The target is a siderophore-interacting protein from Frondihabitans.

Target sequence: MPREFVLLTPEMPGDAAFRSAADAIGVPIALHLDAGGLLARFSTPESDPLVTVLHPQRAPGPDEIARILPGVQPRPGTLEHVWWSDVVVPWGAAQQLAVRLAEAIASALGGTLVDLASPPMPPSTDPAP

Starting binder sequence: MLSWAERVRENEEAREIYREVRREARRRYARLVRRGEIRSSAEGFLLLRFLLIERILEYAERQ

Folding the sequences together gives this model.
Amino acid sequence: MPREFVLLTPEMPGDAAFRSAADAIGVPIALHLDAGGLLARFSTPESDPLVTVLHPQRAPGPDEIARILPGVQPRPGTLEHVWWSDVVVPWGAAQQLAVRLAEAIASALGGTLVDLASPPMPPSTDPAP
Amino acid sequence: MLSWAERVRENEEAREIYREVRREARRRYARLVRRGEIRSSAEGFLLLRFLLIERILEYAERQ
């Protein structure tokens, strides 16, 4: 099973952010739009694919995001999470590089990358307030 | 230059896959609601997300 992340962004992901992120990594990364444009696949000669970003969806409202992704804090009075893009990374030796790229994509878009196996805040055992 | 979303809108095959996935997600969501297995809109969004991931990746592997 591939490792899954969510990319939450104020702007729809596109070529400029993808190329900016790939350039920031410091190694050659190829970008290819596959499946008729329904996904963006990043690869290196050693890892094909390295990161796959699926076509963005309009994100649910802040209350739904908080229920789905505990630890993602919506900012009061702003909508920072307009677009939800699913990101998949294959398990393997290149995972650290893949995570760096996914984080660079989030940064280029002014967004947040959420690891579905390890949310930004650990799943809490604290009692509800 | 066309955005990612615009490229999909101009590709008939991609549009049909997207529509088909949304239609199937709605059917499954309605079924699960009738069975009492989904209680909130957040769970409905997760179902749609799961189906989209599955179908898009299957389509890409068939290319």

Every structure and every change in binding described here is a computed prediction, not a measurement.

## Variant 1

The starting binder is the first template, meaning the best design so far. What happens when it receives A5S in helix 1, with A42W and F45V in helix 3?

Prediction: The variant scores below the template and has no reliable bound pose. In the template, binder A5 only grazes the target, A42 fits against target E64 and I68, and binder F45 rests on target P60 and W84. Tryptophan may crowd its site while valine underfills the next, but the effects cannot be separated.

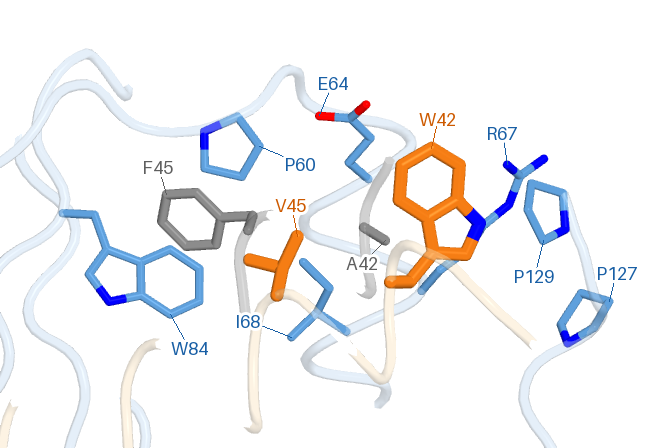
A42W and F45V are shown near target P60, E64, I68 and W84, with old side chains gray, new ones orange and target residues blue. These views use one predicted model apiece and draw its polar contacts as dashes; a bond that most other predictions lack is treated as absent in the text.

## Variant 2

How does the template respond to A14L in helix 2 and F45M in helix 3?

Prediction: Predicted affinity is lower. Binder A14 originally touches target L38, where leucine might need more room. F45M keeps a hydrophobic side chain but gives up the flat ring that meets target P60 and W84. The variant cannot be placed confidently, so both explanations are tentative.

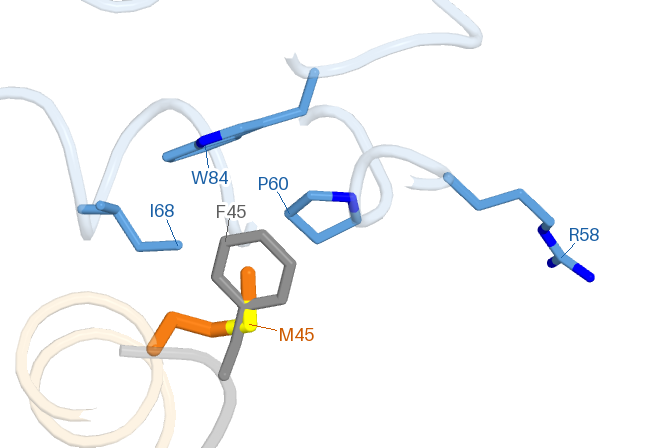
F45M is shown with target R58, P60, I68 and W84.

## Variant 3

What follows from S40Q in a loop, together with S41D and Y59L in helix 3?

Prediction: The combination is predicted to be harmful, and its pose is uncertain. Binder S40 has no lasting contact to lose, but S41 hydrogen-bonds to target E64, which could repel an aspartate. Y59L also removes the ring that lies against target A35.

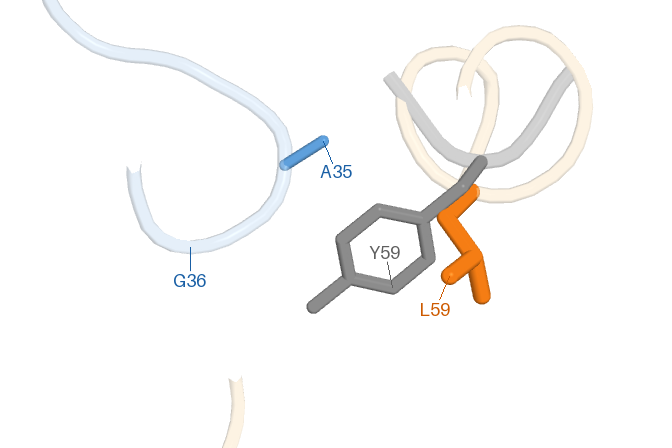
Y59L appears beside target A35 and G36.

## Variant 4

Where do R7H in helix 1 and F45I and L57V in helix 3 leave the design?

Prediction: It is predicted to bind worse. Histidine is shorter than arginine and mostly neutral, so it probably cannot keep binder R7's salt bridge to target D15. F45I removes the ring beside target W84, and L57V shortens a residue that only just reaches target L39. No dependable pose shows what the replacements do.

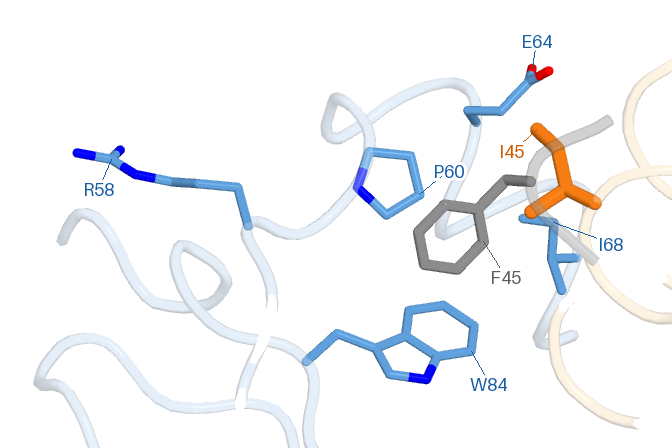
F45I is drawn among target R58, P60, E64, I68 and W84.

## Variant 5

What is the effect of pairing R49L with Y59W, both in helix 3?

Prediction: The pair scores below the template. Binder R49 forms salt bridges with target E4 and D86 and leans on target W84. Leucine cannot supply that charge, a plausible cost. Y59W enlarges the ring next to target A35, but without a trustworthy pose its fit is unknown.

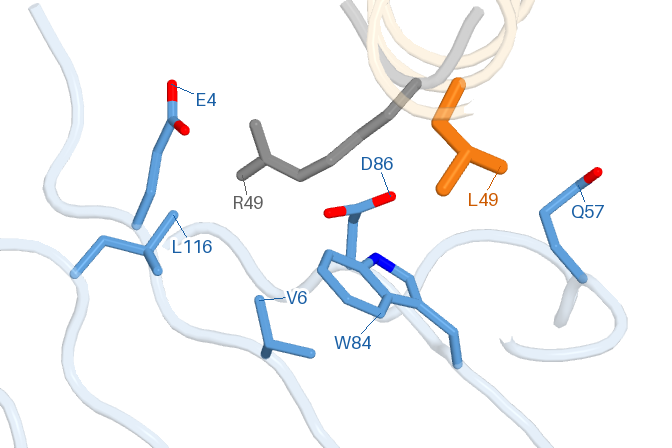
R49L is shown near target E4, W84 and D86, with the variant laid onto the template's pose.

## Variant 6

How do the helix 3 charge edits R49E and L52R fare?

Prediction: Predicted affinity is lower, and the complex cannot be modelled with confidence. R49E puts a negative charge where arginine pairs with target E4 and D86, so repulsion is likely. L52R adds a positive charge about a turn away, but at a position that contacts neutral target Q57 in the template.

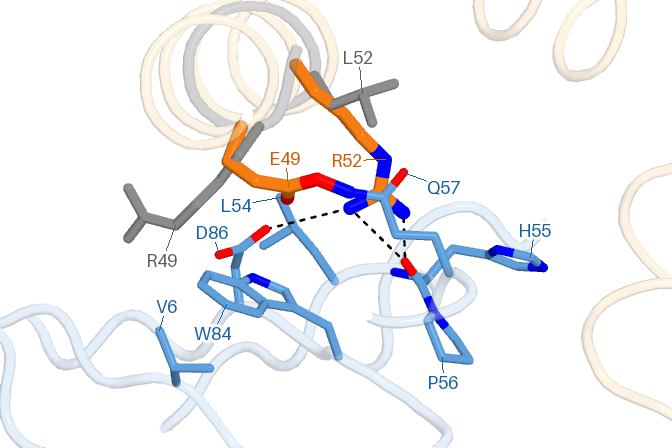
R49E and L52R are shown with target L54, Q57, W84 and D86.

## Variant 7

What do two methionines, W4M in helix 1 and I17M in helix 2, do to the design?

Prediction: It is predicted to bind far better, and both edits enter the template. Binder W4 occupies a pocket that includes target P13, F18, L33, A40 and V53 through P56, and hydrogen-bonds to the backbone of target G37. M4 keeps target P13, F18, H55 and P56, adds L39, and forms a backbone-to-backbone hydrogen bond with P13.

Nearby, binder M1 now meets target A16, and the backbone of binder L2 bonds to target D15. Binder M17 touches target L38, as isoleucine does. A slimmer, flexible residue at position 4 may let the binder's N-terminus settle closer, although neither edit is tested alone.

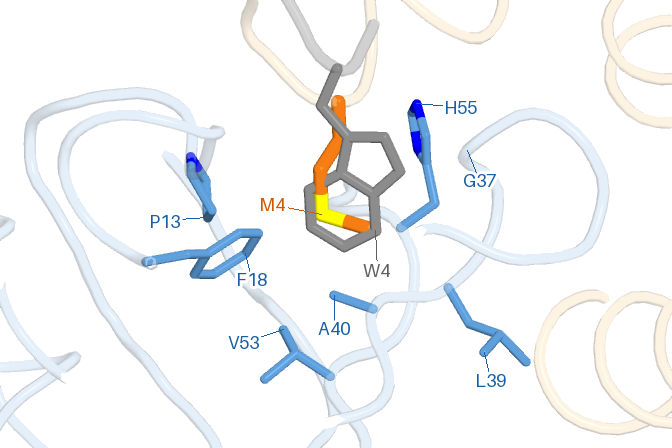
W4M is shown among target P13, F18, G37, L39, A40, V53 and H55.

## Variant 8

How does R7A in helix 1, combined with F50R and L57F in helix 3, compare with this template?

Prediction: The variant scores above it, and all three edits are carried forward. Binder L57 merely brushes target L39 and L54, whereas F57 sits against both and reaches target T52 and V88. Filling this largely hydrophobic patch is a likely source of the gain, though the edits arrive together.

Binder position 50 makes no steady contact before or after. R7A gives up the salt bridge to target D15, and binder L2 loses its bonds to the same residue, suggesting that these polar links are dispensable.

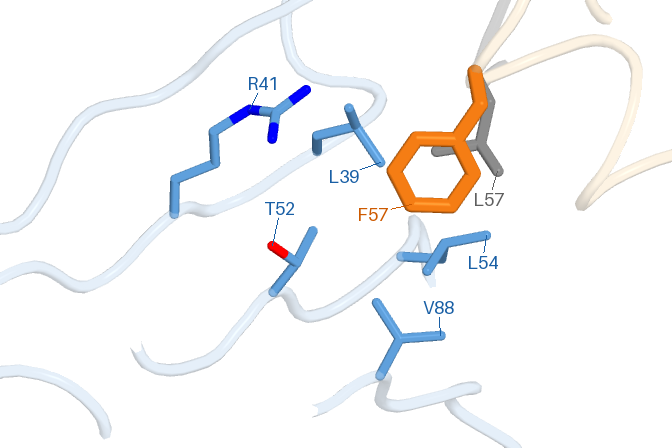
L57F is drawn with target L39, R41, T52, L54 and V88.

## Variant 9

What results from A7H in helix 1 and Y18K in helix 2?

Prediction: Predicted affinity is far lower. Binder H7 presses on target L33 and G37, which alanine only skims. Binder Y18 lies against target L38 and H55, while K18 keeps the L38 contact and hydrogen-bonds to H55 instead. Binder N11 and A14 also lose target G36. The new bond may be poor compensation for an aromatic surface, and histidine may disturb the neighboring fit.

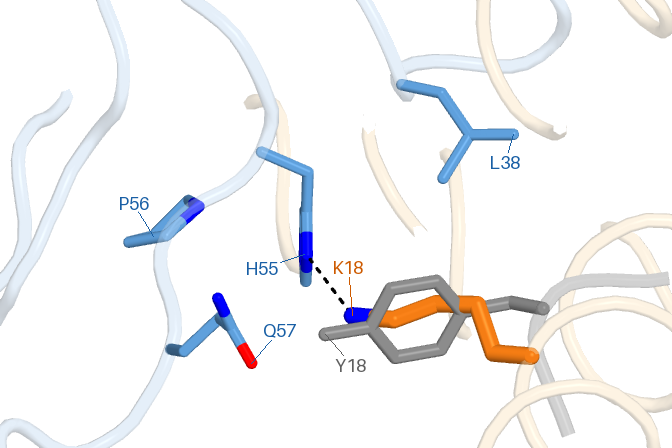
Y18K appears with target L38, H55, P56 and Q57.

## Variant 10

What happens with one edit in each helix: V8N, Y18L and I53N?

Prediction: The variant scores far below the template, and its pose shifts. Binder V8 makes a backbone hydrogen bond with target G36 and nestles against target G37, L38 and H55; N8 holds none of these steadily. Binder L18 retains tyrosine's partners, and N53 still touches target L54 while trading packing on target D86 for a hydrogen bond. Binder M4 loses target F18 and G37. Polar groups at hydrophobic positions may unseat the wider interface.

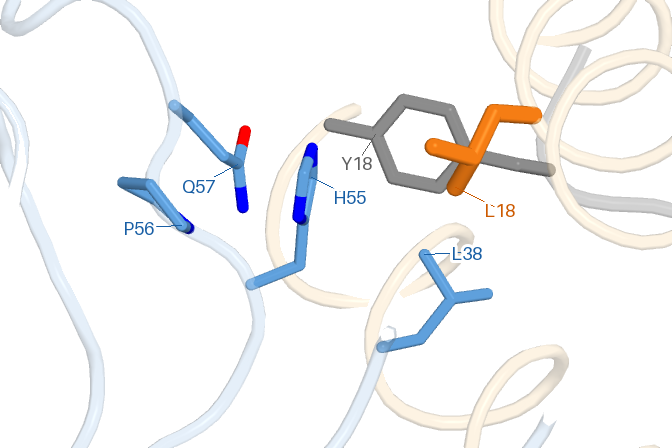
Y18L is shown beside target L38, H55, P56 and Q57.

## Variant 11

How do larger side chains, M4Y in helix 1 and A60M in helix 3, affect the design?

Prediction: Together they are predicted to be very harmful. Binder Y4 hydrogen-bonds to the target backbone at V53, L54 and H55, but loses methionine's packing against target G37, L38 and L39. Binder M60 reaches target D34, A35 and L39, where alanine makes little contact. Meanwhile, binder V8 loses its bond to target G36. A rigid ring at position 4 may displace its neighbors, though A60M could share the responsibility.

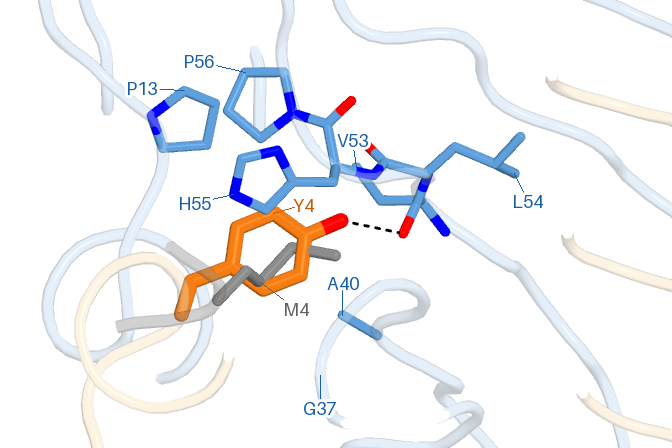
M4Y is drawn among target G37, A40, V53, L54, H55 and P56.

## Variant 12

What do L46F and R49E do together in helix 3?

Prediction: The variant is predicted to bind worse. Binder position 46 touches target I68 with either side chain. Binder E49 hydrogen-bonds to target Q57 and W84, but forfeits the salt bridges to target E4 and D86 and sits close to the negative D86. This charge mismatch probably contributes, even though binder R50 now pairs with target E4.

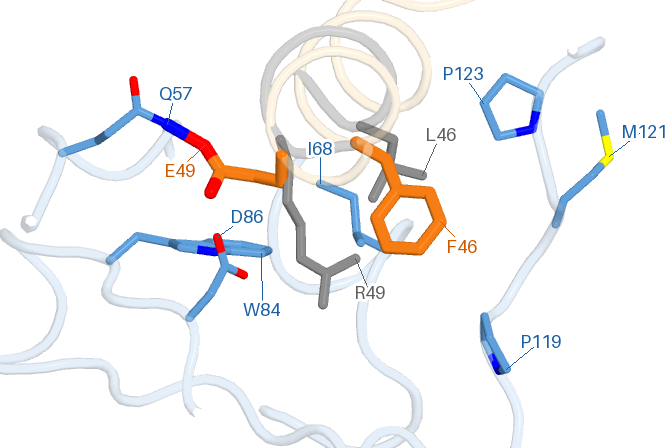
R49E and L46F are shown with target Q57, I68, W84 and D86.

## Variant 13

What if L46F is paired with Y59L, near the end of the same helix?

Prediction: Predicted affinity is much lower. Binder F46 keeps target I68 and adds W84, while binder L59 keeps target A35 but loses L38. Contact between binder Y18 and target H55 disappears, as does the hydrogen bond from binder S41 to target E64. Reduced coverage of target L38 may matter, but so may extra bulk at position 46.

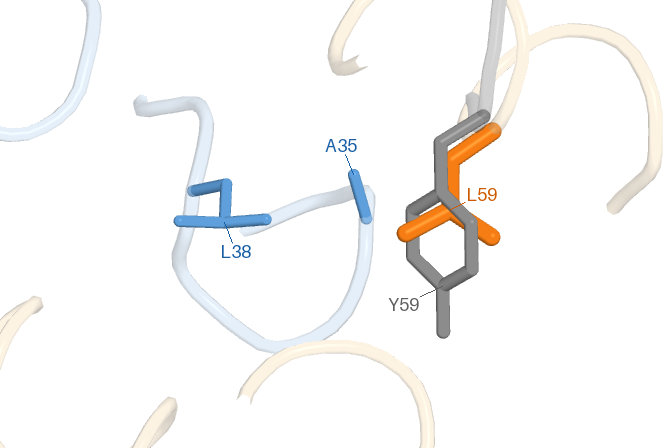
Y59L appears next to target A35 and L38.

## Variant 14

How does the design fare with R49L and F57V in helix 3?

Prediction: It scores far below the template. Binder L49 still touches target W84 but cannot form salt bridges with target E4 and D86. Binder V57 has no steady contact, abandoning target L39, T52, L54 and V88. Both losses plausibly count, and new contacts from binder Y18 and F45 to target Q57 do not make up the difference.

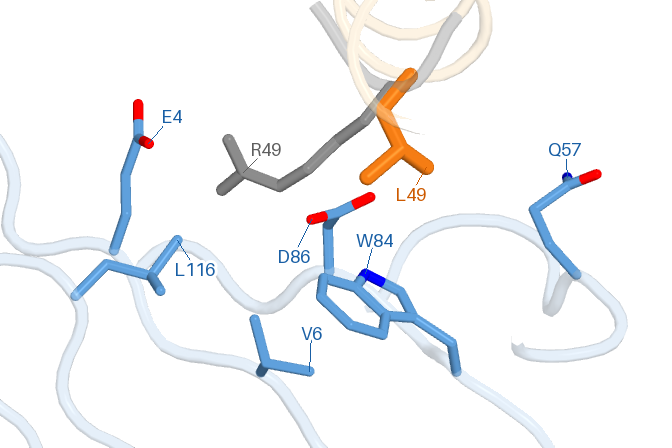
R49L is drawn with target E4, Q57, W84 and D86.

## Variant 15

What comes of V8A in helix 1 and M17I, which restores the starting residue in helix 2?

Prediction: The pair is predicted to be strongly harmful. Binder A8 preserves the backbone bond to target G36 but loses valine's contacts with target G37, L38 and H55. Binder I17 rests on target L38, which M17 only grazes in this template, while binder Y59 loses it. Valine's branched side chain therefore looks valuable, although a cost from the reversion cannot be excluded.

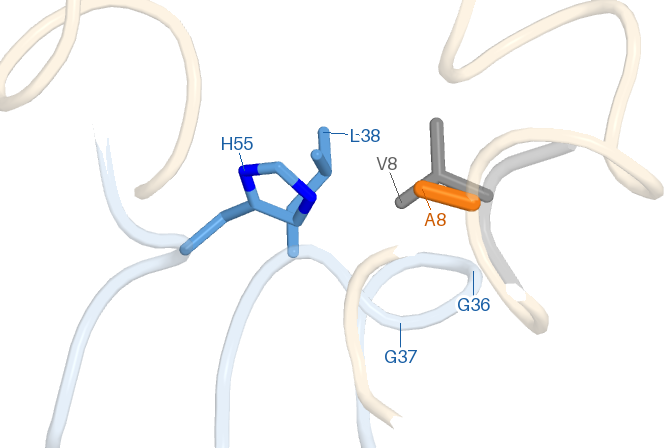
V8A is shown against target G36, G37, L38 and H55.

## Variant 16

What is the effect of two prolines, A5P in helix 1 and S41P in helix 3?

Prediction: Predicted affinity is higher, and both edits join the template. Binder P5 sits against target M12 and H55, which alanine hardly reaches. Binder P41 replaces serine's hydrogen bond to target E64 with packing, and binder R50 gains a salt bridge to target E4. Both prolines lie near helix starts, where their rigid rings are often tolerated and may help hold the binder's shape. Their separate contributions are unknown.

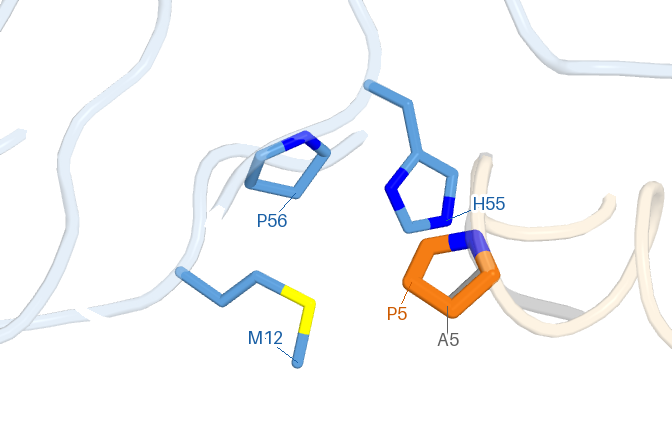
A5P is drawn beside target M12, H55 and P56.

## Variant 17

Where does M4Q in helix 1, with I53K and Y59W in helix 3, place the design?

Prediction: It is predicted to bind far worse. Binder Q4 hydrogen-bonds to the backbone of target G37 and V53, but loses methionine's contacts with target F18, L39, A40, L54 and P56. Binder K53 keeps target L54 and forms a salt bridge with target E4, while binder W59 retains target A35 and L38. The new polar links seem not to repay the lost hydrophobic packing, though no edit is isolated.

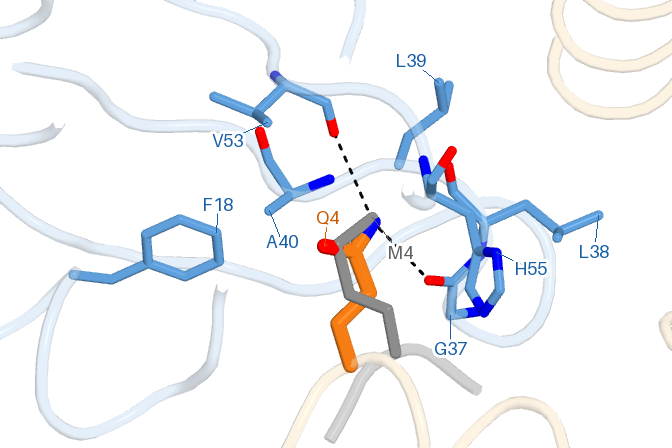
M4Q appears among target F18, G37, L39, A40, V53 and H55.

## Variant 18

What do M1Q at the N-terminus and A7L in helix 1 do?

Prediction: They are predicted to be harmless, scoring about level with the template, which stays unchanged. Binder Q1 exchanges methionine's contacts with target D15, L31 and L33 for a hydrogen bond to the backbone of target A16. Binder L7 meets target L33 and G37 more fully than alanine. Binder L2 and M4 regain backbone bonds, but some packing on target G36 and G37 is lost, so gains and losses may cancel.

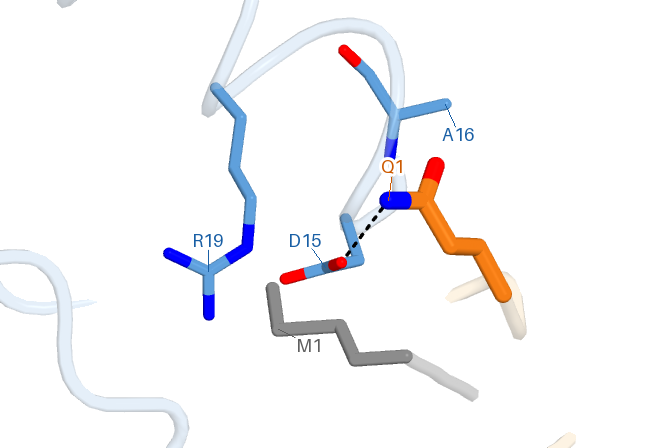
M1Q is shown near target D15, A16 and R19, with the old binder laid onto the new pose.

## What the predictions favor

The best design is variant 16, which carries W4M, A5P, R7A, I17M, S41P, F50R and L57F. It scores far above the starting binder, and its interface is modelled with confidence.

Final binder sequence: MLSMPEAVRENEEAREMYREVRREARRRYARLVRRGEIRSPAEGFLLLRRLLIERIFEYAERQ

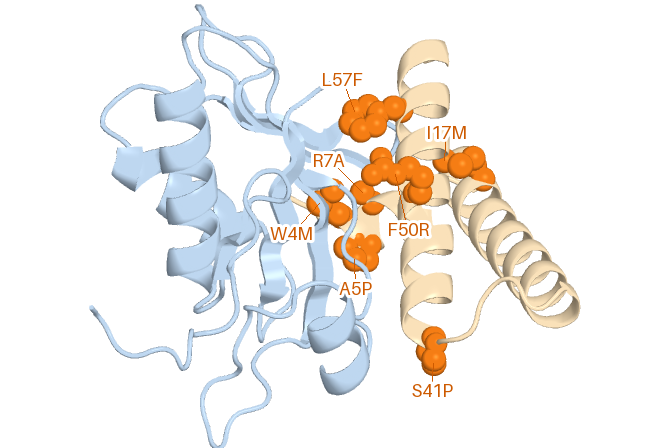
The whole final complex is shown with the target pale blue, the binder pale orange and side chains that differ from the start as orange spheres.

Because every variant combines edits, the preferences at single positions are inferences. The predictions chiefly favor well-fitted hydrophobic side chains: flexible methionine at binder position 4 in the pocket by target F18, valine at 8 and tyrosine at 18 against target L38 and H55, and phenylalanine at 57 over target L39, T52, L54 and V88. They also support keeping binder F45 on target P60 and W84, binder L46 on target I68, binder I53 on target L54, and binder Y59 on target A35 and L38.

Beside target E4 and D86, they favor positive charge, supplied by binder R49 with support from R50. Prolines suit binder positions 5 and 41, while positions 1 and 7 appear to allow some variation.

The predictions disfavor acidic or neutral replacements for binder R49, smaller residues at 8 and 57, loss of the rings at 18, 45 and 59, and polar groups at 4, 8 and 53. Several variants gain hydrogen bonds yet have much lower predicted affinity, so against this target the predictions favor preserving hydrophobic fit over trading it for an extra polar contact.